Lecture notes: mutations in a small helical binder against a DUF4376 domain protein

The target is a DUF4376 domain-containing protein from Pseudomonadaceae, and the sequence shown may be one domain of it.

Target sequence: MYATWNETDQRWAFGIKGPGYVEITVNTHSALFAAQASGKGIARGDDGYPCIGEAVKLSINEHHALRTLQINQQCEAAVTGGFWSTALGRSYEYSSQMDDQLNLTGVILAGLDSLYACRDEQGLKEFRPHTAQEIRQVGDDFTAFKLQLLQKANRLKQLLDQALVAGDRAALESVTWEVEP

Starting binder sequence: SAEEVIKLNFDPEAMSKEELKRLLKRLLRALETASEEDRHVLERKAVRIIKYMQSQGYPMNSDFFQ

Predicted starting complex, target first:
């Protein structure tokens, strides 16, 4: 099998007998193709033959799109991961999965005193008495908690957008959910 | 679960918008804990879905996950 290096495109063409071609075995070609399928590049070795190279980097646009979606997913995970409220006079943790959010909304709209599940600081979940006003305060605390997370996600995505416009790959890679610059 | 998505073969053209969203969410979740080697494979799969959804005009903003 023939391999020809294209200087303009900085890549190999396989199967074509072009200027400056080299000959490789079918086994070598299969190994190169398998490496490429796993995300490796096909480099030009010091001997002028194709070899397994480094992992192919995402373009800055591809990386920006991926990072943006990762931030969105991390935000959703944080919103649905529970929150703390002192509506009962001390700190309790409330579940915030989508069905928990719907249930909380329903109890608030009912406007009645209710037993409502929450966890203490030791993780003990119990149904604890709440007045209608206390339930409303739990809802207000969730709204504030969610807003802060949505604003964090927005700031991080603005940083990703700025890095993209600047062509700054290092800045784009430095933006993480855990570390807000 | 990361091993499952790494071995998964899929054709974006044969998948619904909702199937693509679910698979993309799985890939993004797997990326959070992936080894450096697995990360490159998972990133490639995720980008393939992203590019296809963009080519179809599917929204890719924060509403995508809500």
């Amino acid at each position: 099998m023939y391999a020809t290096w294209n200087e303009t495109d900085q890549r190999w063409a396989f199967g074509i007998k072009g200027p400056g071609y080299v000959e490789i075995t079918v086994n070598t070609h299969s190994a190169l193709f398998a490496a490429q399928a796993s995300g490796k590049g096909i480099a030009r070795g010091d001997d002028g033959y194709p070899c397994i190279g480094e992992a192919v980097k995402l373009s800055i646009n591809e990386h920006h799109a991926l990072r943006t979606l990762q931030i969105n997913q991390q935000c959703e995970a944080a919103v649905t991961g529970g929150f703390w409220s002192t509506a009962l006079g001390r700190s309790y943790e409330y579940s915030s999965q989508m069905d928990d959010q719907l249930n909380l909304t329903g109890v608030i709209l009912a406007g009645l005193d209710s037993l409502y599940a929450c966890r203490d600081e030791q993780g003990l979940k119990e149904f604890r008495p709440h007045t209608a006003q206390e339930i409303r305060q739990v809802g207000d605390d969730f709204t504030a908690f969610k807003l802060q997370l949505l604003q964090k996600a927005n700031r991080l995505k603005q940083l990703l957008d700025q890095a993209l416009v600047a062509g700054d790959r290092a800045a784009l890679e430095s933006v993480t959910w855990e570390v807000e610059p | 679960s990361a091993e499952e998505v790494i071995k998964l073969n899929f054709d974006p053209e044969a998948m619904s918008k909702e199937e693509l969203k679910r698979l993309l969410k799985r890939l993004l979740r797997a990326l959070e804990t992936a080894s450096e080697e697995d990360r490159h494979v998972l990133e490639r799969k995720a980008v393939r879905i992203i590019k296809y959804m963009q080519s179809q005009g599917y929204p890719m903003n924060s509403d995508f996950f809500q």

The structures and the effects on binding described here were all computed from models, and none of them has been tested by experiment.

Trial 1 made the mutation Q54M in the binder's third helix. It was predicted to be strongly damaging, so the starting design stayed as the running best. Before the change, Gln54 only grazed the target's Ala65. With methionine there, the model no longer settled on a reliable placement of the binder, so there are no new contacts to interpret. Methionine trades a polar side chain for a greasy one, and the likely inference is that this edge position prefers polarity. So light a contact cannot by itself account for so large a loss.

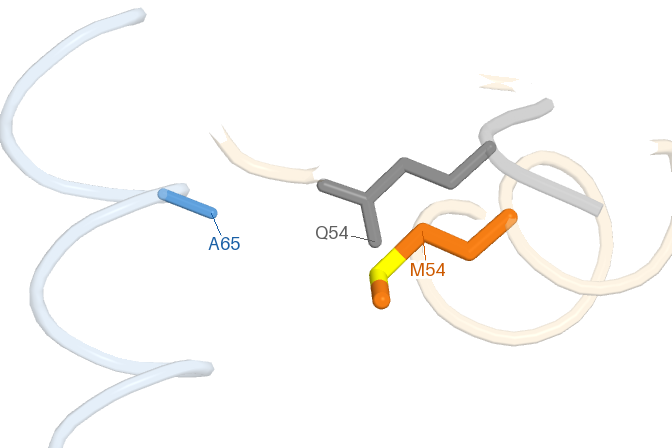
Close-up of Q54M, with the old side chain in gray, the new one in orange and the target's Ala65 in blue. These views use one predicted model apiece and draw its polar contacts as dashes; a bond that most other predictions lack is treated as absent in the text.

Trial 2 combined two mutations, K25L in the second helix and R44S in the third. The pair was expected to be a weaker binder, and the running best did not change. Lys25 had used its backbone, not its side chain, to hydrogen-bond the target's Gln73. Leu25 rested its side chain against Gln73 instead, and the hydrogen bond was gone. Arg44 had lightly touched the target's Gly39, Val56 and Leu58, while Ser44 reached only Gly39. The binder's Ile50 also lost its contact with the target's Ala65. Serine is much shorter than arginine, which probably explains the reduced reach at position 44. Since the mutations were made together, the loss cannot be assigned to either one.

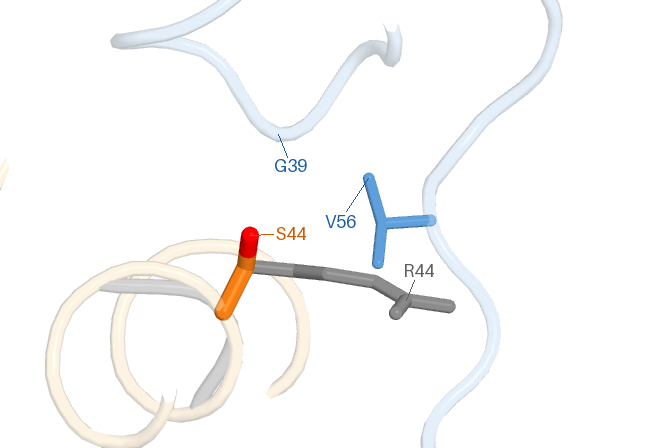
Close-up of R44S, with the old binder laid onto the new pose and the target's Gly39 and Val56 drawn.

Trial 3 changed two residues in the binder's C-terminal loop, S62E and F65Y. Together they were predicted to be harmless, with binding about level with the running best, which was kept. Ser62 had brushed the target's Asn72, and Glu62 made no steady contact. Phe65 had packed against the target's Leu69, whereas Tyr65 packed against Leu150. Elsewhere, the binder's Lys25 gained a salt bridge with the target's Glu76, and Phe64 gained contacts with Asn72 and Gln73. Tyrosine keeps the aromatic ring of phenylalanine, which may be why position 65 could still pack on a greasy target residue. The gains and losses seem to have roughly cancelled out.

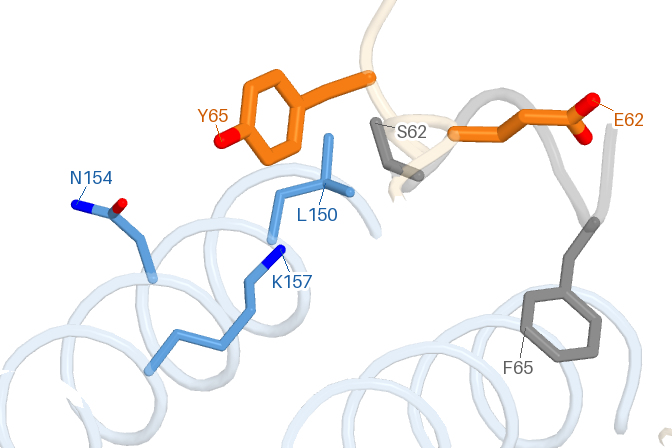
Close-up of S62E and F65Y, with the old binder laid onto the new pose and the target's Leu150, Asn154 and Lys157 drawn.

Trial 4 made the mutation D63P in the same loop. It was predicted to be advantageous, and the variant became the running best. Neither Asp63 nor Pro63 had a steady contact with the target, so any benefit had to come indirectly. The neighbors did shift: the binder's Asn61 gained a hydrogen bond to the target's Asn72, Phe64 packed on Met98, and Phe65 exchanged its contact with Leu69 for one with Glu76. Proline has a stiffer backbone than aspartate, and a reasonable inference is that it helped hold the loop in a shape that suited these neighbors.

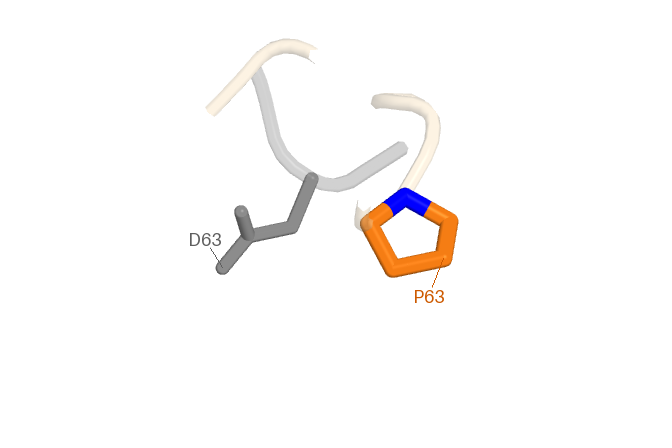
Close-up of D63P, where no target residue is close enough to be drawn.

Trial 5 made the mutation S62P, next to the new proline. The modelled interface neither improved nor deteriorated appreciably, and the D63P design remained the running best. Ser62 had only grazed the target's Glu76, while Pro62 packed on both Asn72 and Glu76. Against that gain, the binder's Phe65 lost its contacts with the target's Glu76 and Val79. Proline offers more nonpolar surface than serine, which fits the better packing at position 62. The losses at the neighboring phenylalanine may have offset it.

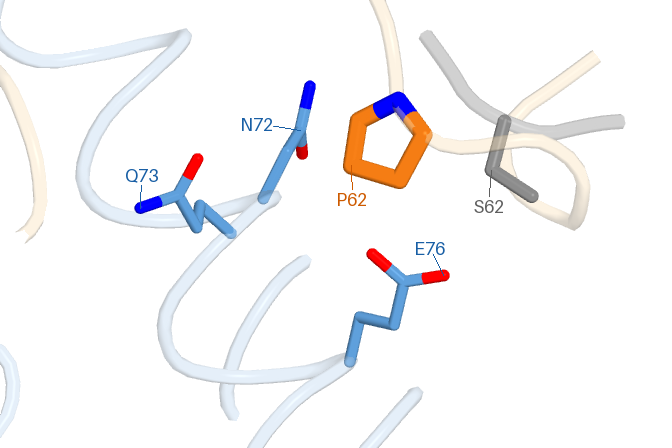
Close-up of S62P, with the target's Asn72, Gln73 and Glu76 drawn.

Trial 6 made two mutations in the second helix, L28F and E32Y. The double mutant was predicted to bind far worse, and it was not carried forward. Leu28 had packed on the target's Leu69 and Gln73, and Glu32 had lightly touched Gln73 and Gln74. Neither Phe28 nor Tyr32 could be placed dependably against the target. Both new side chains are bulky aromatics, so crowding is a plausible inference, but this trial cannot say which of them did the harm.

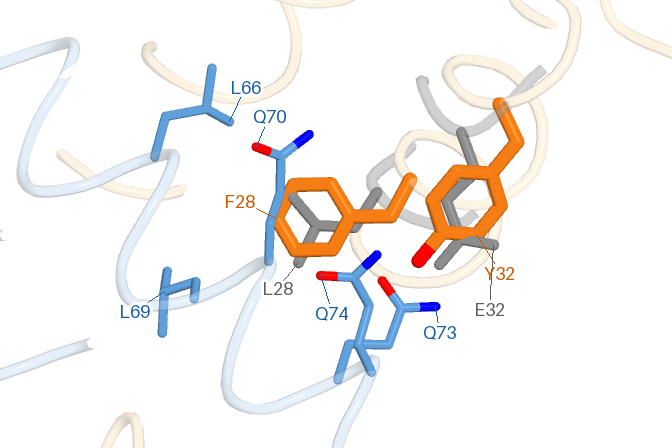
Close-up of L28F and E32Y, with target residues including Leu69, Gln73 and Gln74 drawn.

Trial 7 returned to position 28 with a single mutation, L28E. It was predicted to be severely harmful, and the running best stood. Here the loss belongs to one residue. Leu28 had packed on the target's Leu69 and Gln73, and with Glu28 the model again gave no dependable placement. A negative charge is poorly suited to a place beside a leucine, which is the likely reason a greasy side chain was preferred.

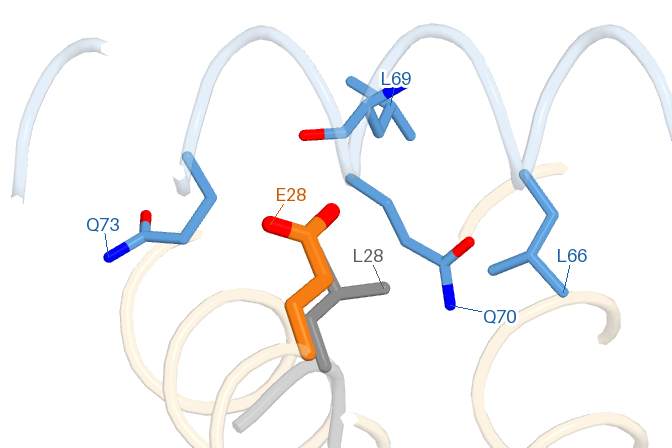
Close-up of L28E, with the target's Leu66, Leu69, Gln70 and Gln73 drawn.

Trial 8 paired Q54L in the third helix with S62T in the C-terminal loop. The combination was expected to be a much weaker binder, so the D63P design was kept. Gln54 had lightly touched the target's Ala65, and Ser62 had grazed Glu76. After the mutations, neither position had a trustworthy contact. Leucine, like the methionine of trial 1, replaces a polar side chain with a nonpolar one, so the result agrees with a preference for polarity at position 54. It is not independent proof, because S62T was present too.

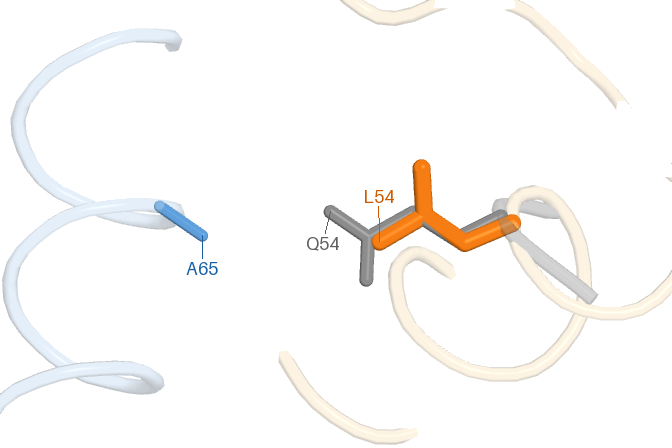
Close-up of Q54L, with the variant laid onto the earlier design's pose and the target's Ala65 drawn.

Trial 9 tested L28P, once more in the second helix. The modelled interface deteriorated badly, and the running best was unchanged. On contacts alone this is surprising. Pro28 still packed on the target's Leu69 and Gln73, and it added Gln70. The binder's Leu24 gained a contact with Leu69, and Phe65 gained one with Asn72, while Met60 lost Leu69 and Phe65 lost Val79. The contacts do not explain so large a drop. Proline generally fits poorly inside a helix, so strain in the binder itself is a possible cause.

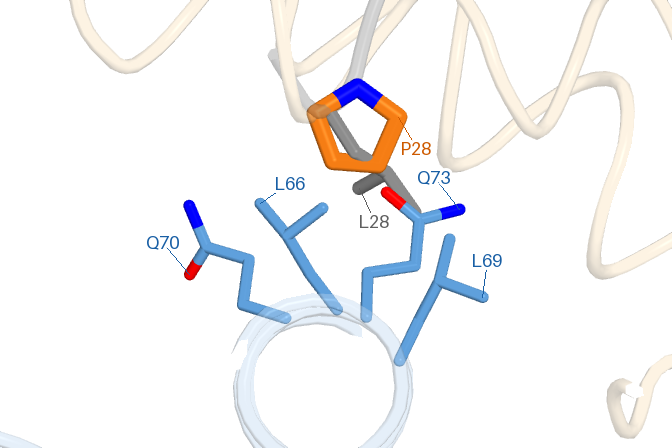
Close-up of L28P, with the target's Leu66, Leu69, Gln70 and Gln73 drawn.

Trial 10 joined L31N in the second helix with F65S in the loop. The pair was predicted to be damaging, and it was set aside. Leu31 had touched the target's Leu66 and Gln70 lightly, and Asn31 kept only the touch on Gln70. Phe65 had packed on Glu76, Val79 and Leu150. Ser65 packed on Asn72 instead, and its backbone hydrogen-bonded Lys157. The binder's Lys25 and Glu32 gained contacts with Gln73 and Gln74, but Asn61 lost its hydrogen bond to Asn72. Both mutations replace a greasy side chain with a smaller polar one, which probably cost nonpolar packing, though their shares cannot be separated.

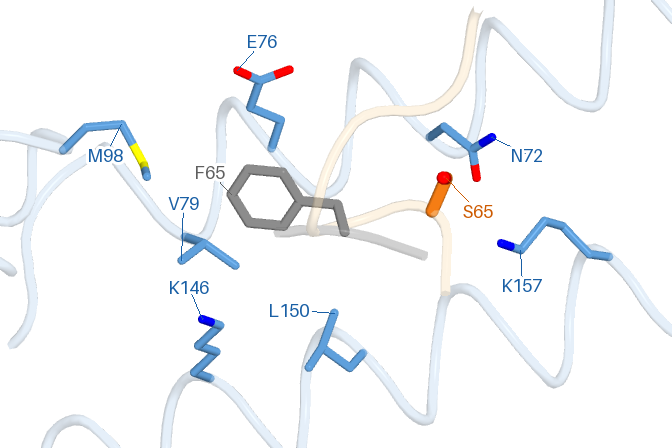
Close-up of F65S, with target residues including Asn72, Glu76, Val79, Leu150 and Lys157 drawn.

Trial 11 combined T33V in the second helix with F64L in the loop. The double mutant was expected to be a stronger binder and became the running best. Position 33 had no steady contact with the target before or after. Phe64 had packed on the target's Met98, while Leu64 packed on Glu76 and Val79. The neighboring Phe65 gave up its contacts with those same two residues and gained one with Asn72. Leucine is smaller than phenylalanine, which may have let it take this new place. The visible change was at position 64, but T33V came with it, so the credit remains shared.

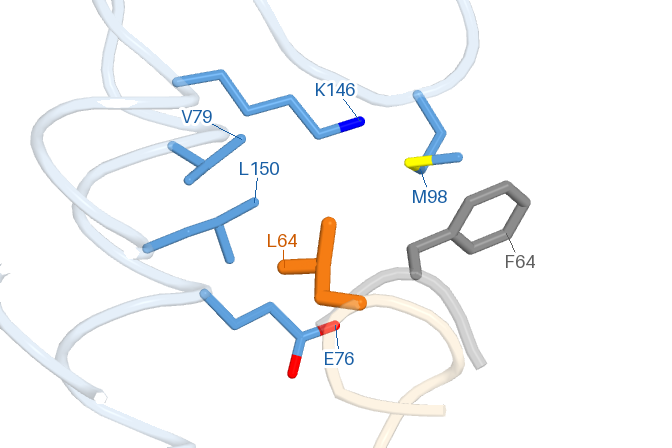
Close-up of F64L, with the target's Glu76, Val79, Met98, Lys146 and Leu150 drawn.

Trial 12 changed two loop residues, M60W and F65N. Together they were predicted to be highly damaging, and the running best held. Met60 had packed on the target's Leu69, and Phe65 on Asn72, Cys75 and Leu150. With both replaced, the model lost any reliable placement. Asparagine is polar and lacks an aromatic ring, so it was probably a poor substitute beside Leu150. The much bulkier tryptophan may also have contributed, and the trial does not separate them.

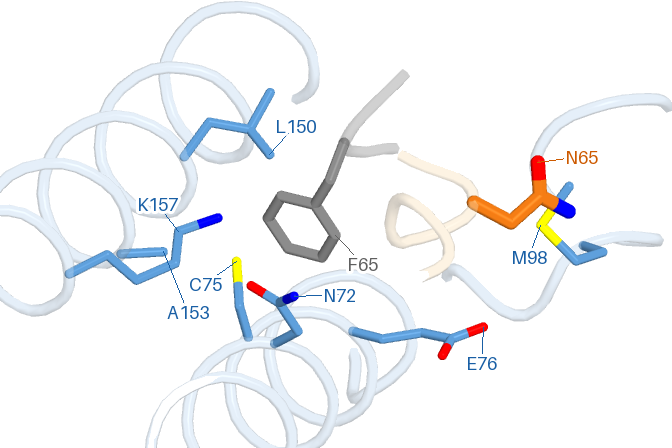
Close-up of F65N, with the variant laid onto the earlier design's pose and target residues including Asn72, Cys75 and Leu150 drawn.

Trial 13 made the mutation A46V in the third helix. It was predicted to bind worse, so it was not kept. Ala46 had only brushed the target's Leu66, and Val46 packed on it properly. The binder's Leu24 also gained a contact with Leu69, and Lys25 a salt bridge with Glu76. In exchange, Ile50 lost its contact with Leu66. A tally of contacts would not have foretold this result. Valine is larger than alanine, and one inference is that it took up room that Ile50 had used.

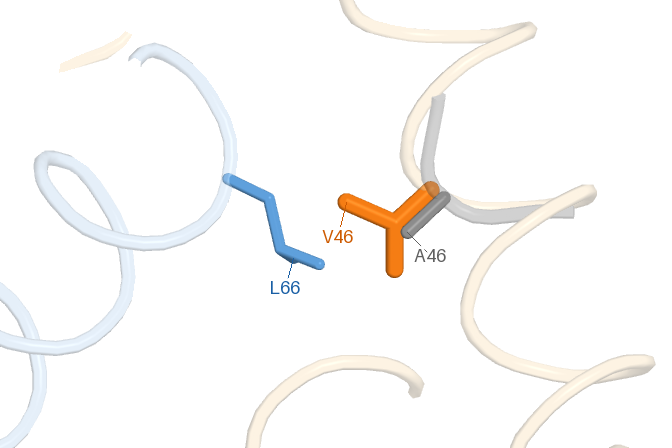
Close-up of A46V, with the target's Leu66 drawn.

Trial 14 made two mutations in the first helix, V5L and K7E. They were predicted to be tolerated, with no meaningful change in binding, and the running best was retained. None of the four side chains, old or new, had a steady contact with the target. Even reversing the charge at position 7 made little difference, as would be expected of residues away from the interface.

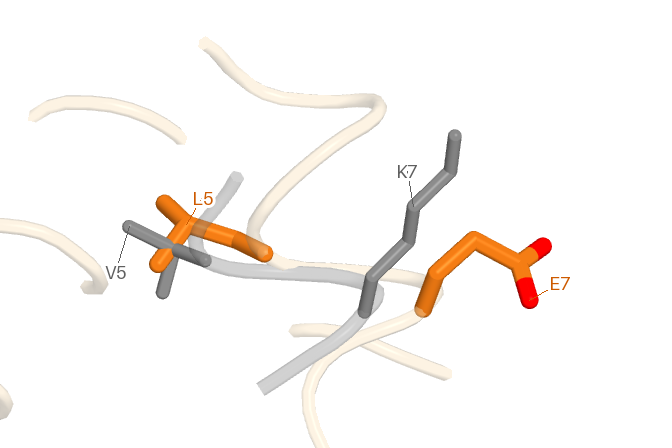
Close-up of V5L and K7E, where no target residue is close enough to be drawn.

Trial 15 repeated S62P, now in a binder that also carried T33V and F64L. This time it was predicted to be helpful, and the variant became the running best. The local change matched trial 5: Ser62 had grazed the target's Glu76, and Pro62 packed on Asn72 and Glu76. The one loss elsewhere was the contact between the binder's Ile50 and the target's Ala65. In trial 5 the same mutation had cost Phe65 its contacts with Glu76 and Val79. By now Phe65 had already given those up, which may be why the gain was no longer offset. The value of a mutation can depend on the design around it.

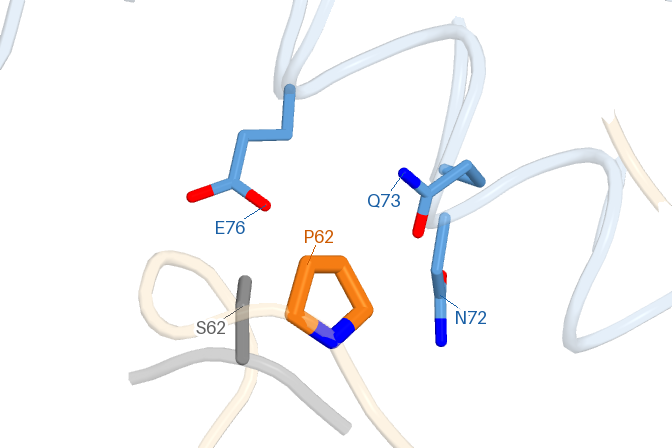
Close-up of S62P in the later design, with the target's Asn72, Gln73 and Glu76 drawn.

Trial 16 repeated A46V in the updated binder. It was expected to be a far weaker binder, and the design from trial 15 was kept. Ala46 had again touched the target's Leu66 lightly, but this time valine left the model without a dependable placement. The inference from trial 13, that a larger side chain crowds this spot, still fits, though the contacts do not show why the penalty grew.

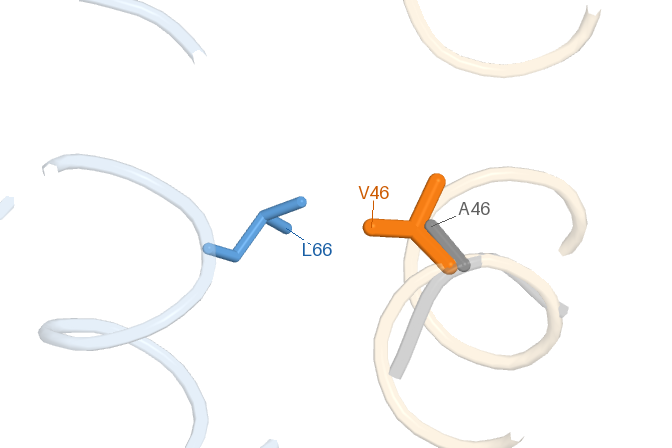
Close-up of A46V in the later design, with the variant laid onto the earlier design's pose and the target's Leu66 drawn.

Trial 17 made the mutation E43L in the third helix. It was predicted to be very harmful, and the running best was unaffected. Glu43 had packed on the target's Leu58 and Leu66, so a leucine might seem a natural partner for them. Instead, no reliable placement emerged. The known contacts do not explain this. They show only that greasy neighbors do not guarantee that a greasy replacement will be accepted.

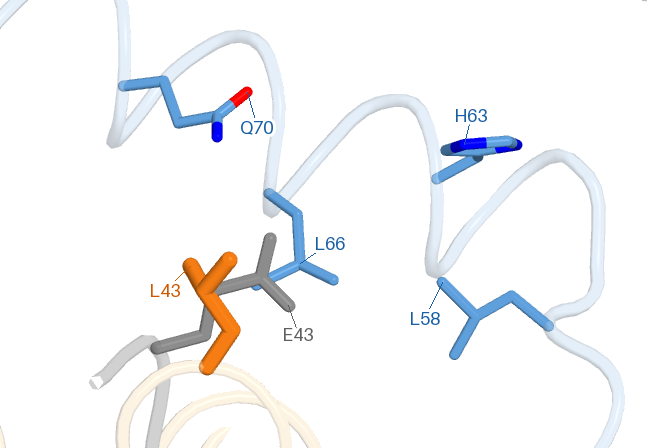
Close-up of E43L, with the target's Leu58, His63, Leu66 and Gln70 drawn.

Trial 18 made the mutation N61G in the C-terminal loop. The modelled interface deteriorated sharply, and the mutation was rejected. Asn61 had hydrogen-bonded the target's Asn72, and Gly61 merely grazed it. Nearby, the binder's Pro62 lost Glu76, Leu64 lost Val79, and Phe65 lost Asn72. Glycine has no side chain to offer a polar partner, which probably accounts for the missing hydrogen bond, and the rest of the loop lost ground with it.

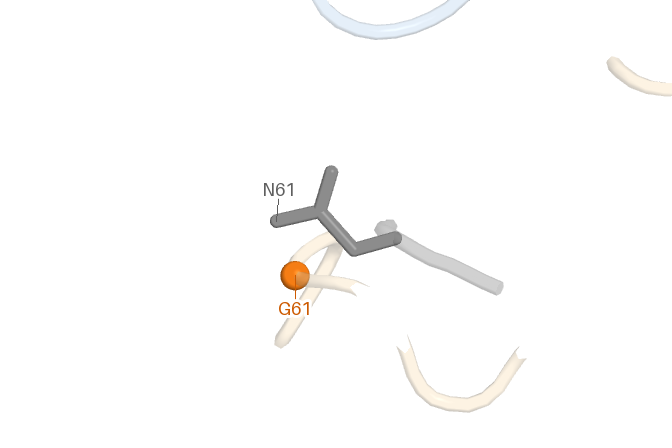
Close-up of N61G, with the old binder laid onto the new pose and no target residue close enough to be drawn.

The best design overall was therefore the one from trial 15. It differs from the start by T33V, S62P, D63P and F64L, and is predicted to bind far better.

Best binder sequence: SAEEVIKLNFDPEAMSKEELKRLLKRLLRALEVASEEDRHVLERKAVRIIKYMQSQGYPMNPPLFQ

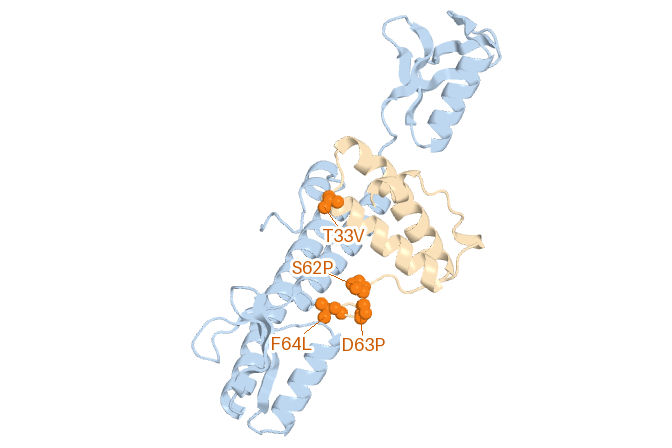
The whole final complex, with the target in pale blue, the binder in pale orange and the side chains that differ from the start as orange spheres.

What does this target want from a binder? The predictions favor a greasy patch along the second and third helices, set against the target's Leu58, Leu66 and Leu69. Position 28 should be leucine: glutamate and proline each failed alone, and phenylalanine failed alongside E32Y. Position 46 should stay small, since valine was harmful twice. Val47 and Ile50 also pack on this patch, and Lys51 pairs its positive charge with the target's Glu62, but none of these three was tested by mutation.

Polar residues matter too. The predictions favor glutamine at position 54, where methionine failed alone and leucine failed in a pair, and glutamate at position 43, where leucine failed. Asparagine at position 61 appears valuable for its hydrogen bond to the target's Asn72.

In the C-terminal loop, the predictions favor proline at position 63, and at position 62 once T33V and F64L are present. Leucine at position 64 looks favorable, though it was tested only together with T33V. Position 65 seems to want an aromatic side chain: tyrosine was tolerated, while serine and asparagine accompanied losses, each time with a second mutation that clouds the verdict.

The main things to avoid are charge or proline at position 28, extra bulk at position 46, and greasy replacements at positions 43 and 54. Added contacts alone are a poor guide, as L28P and A46V both showed.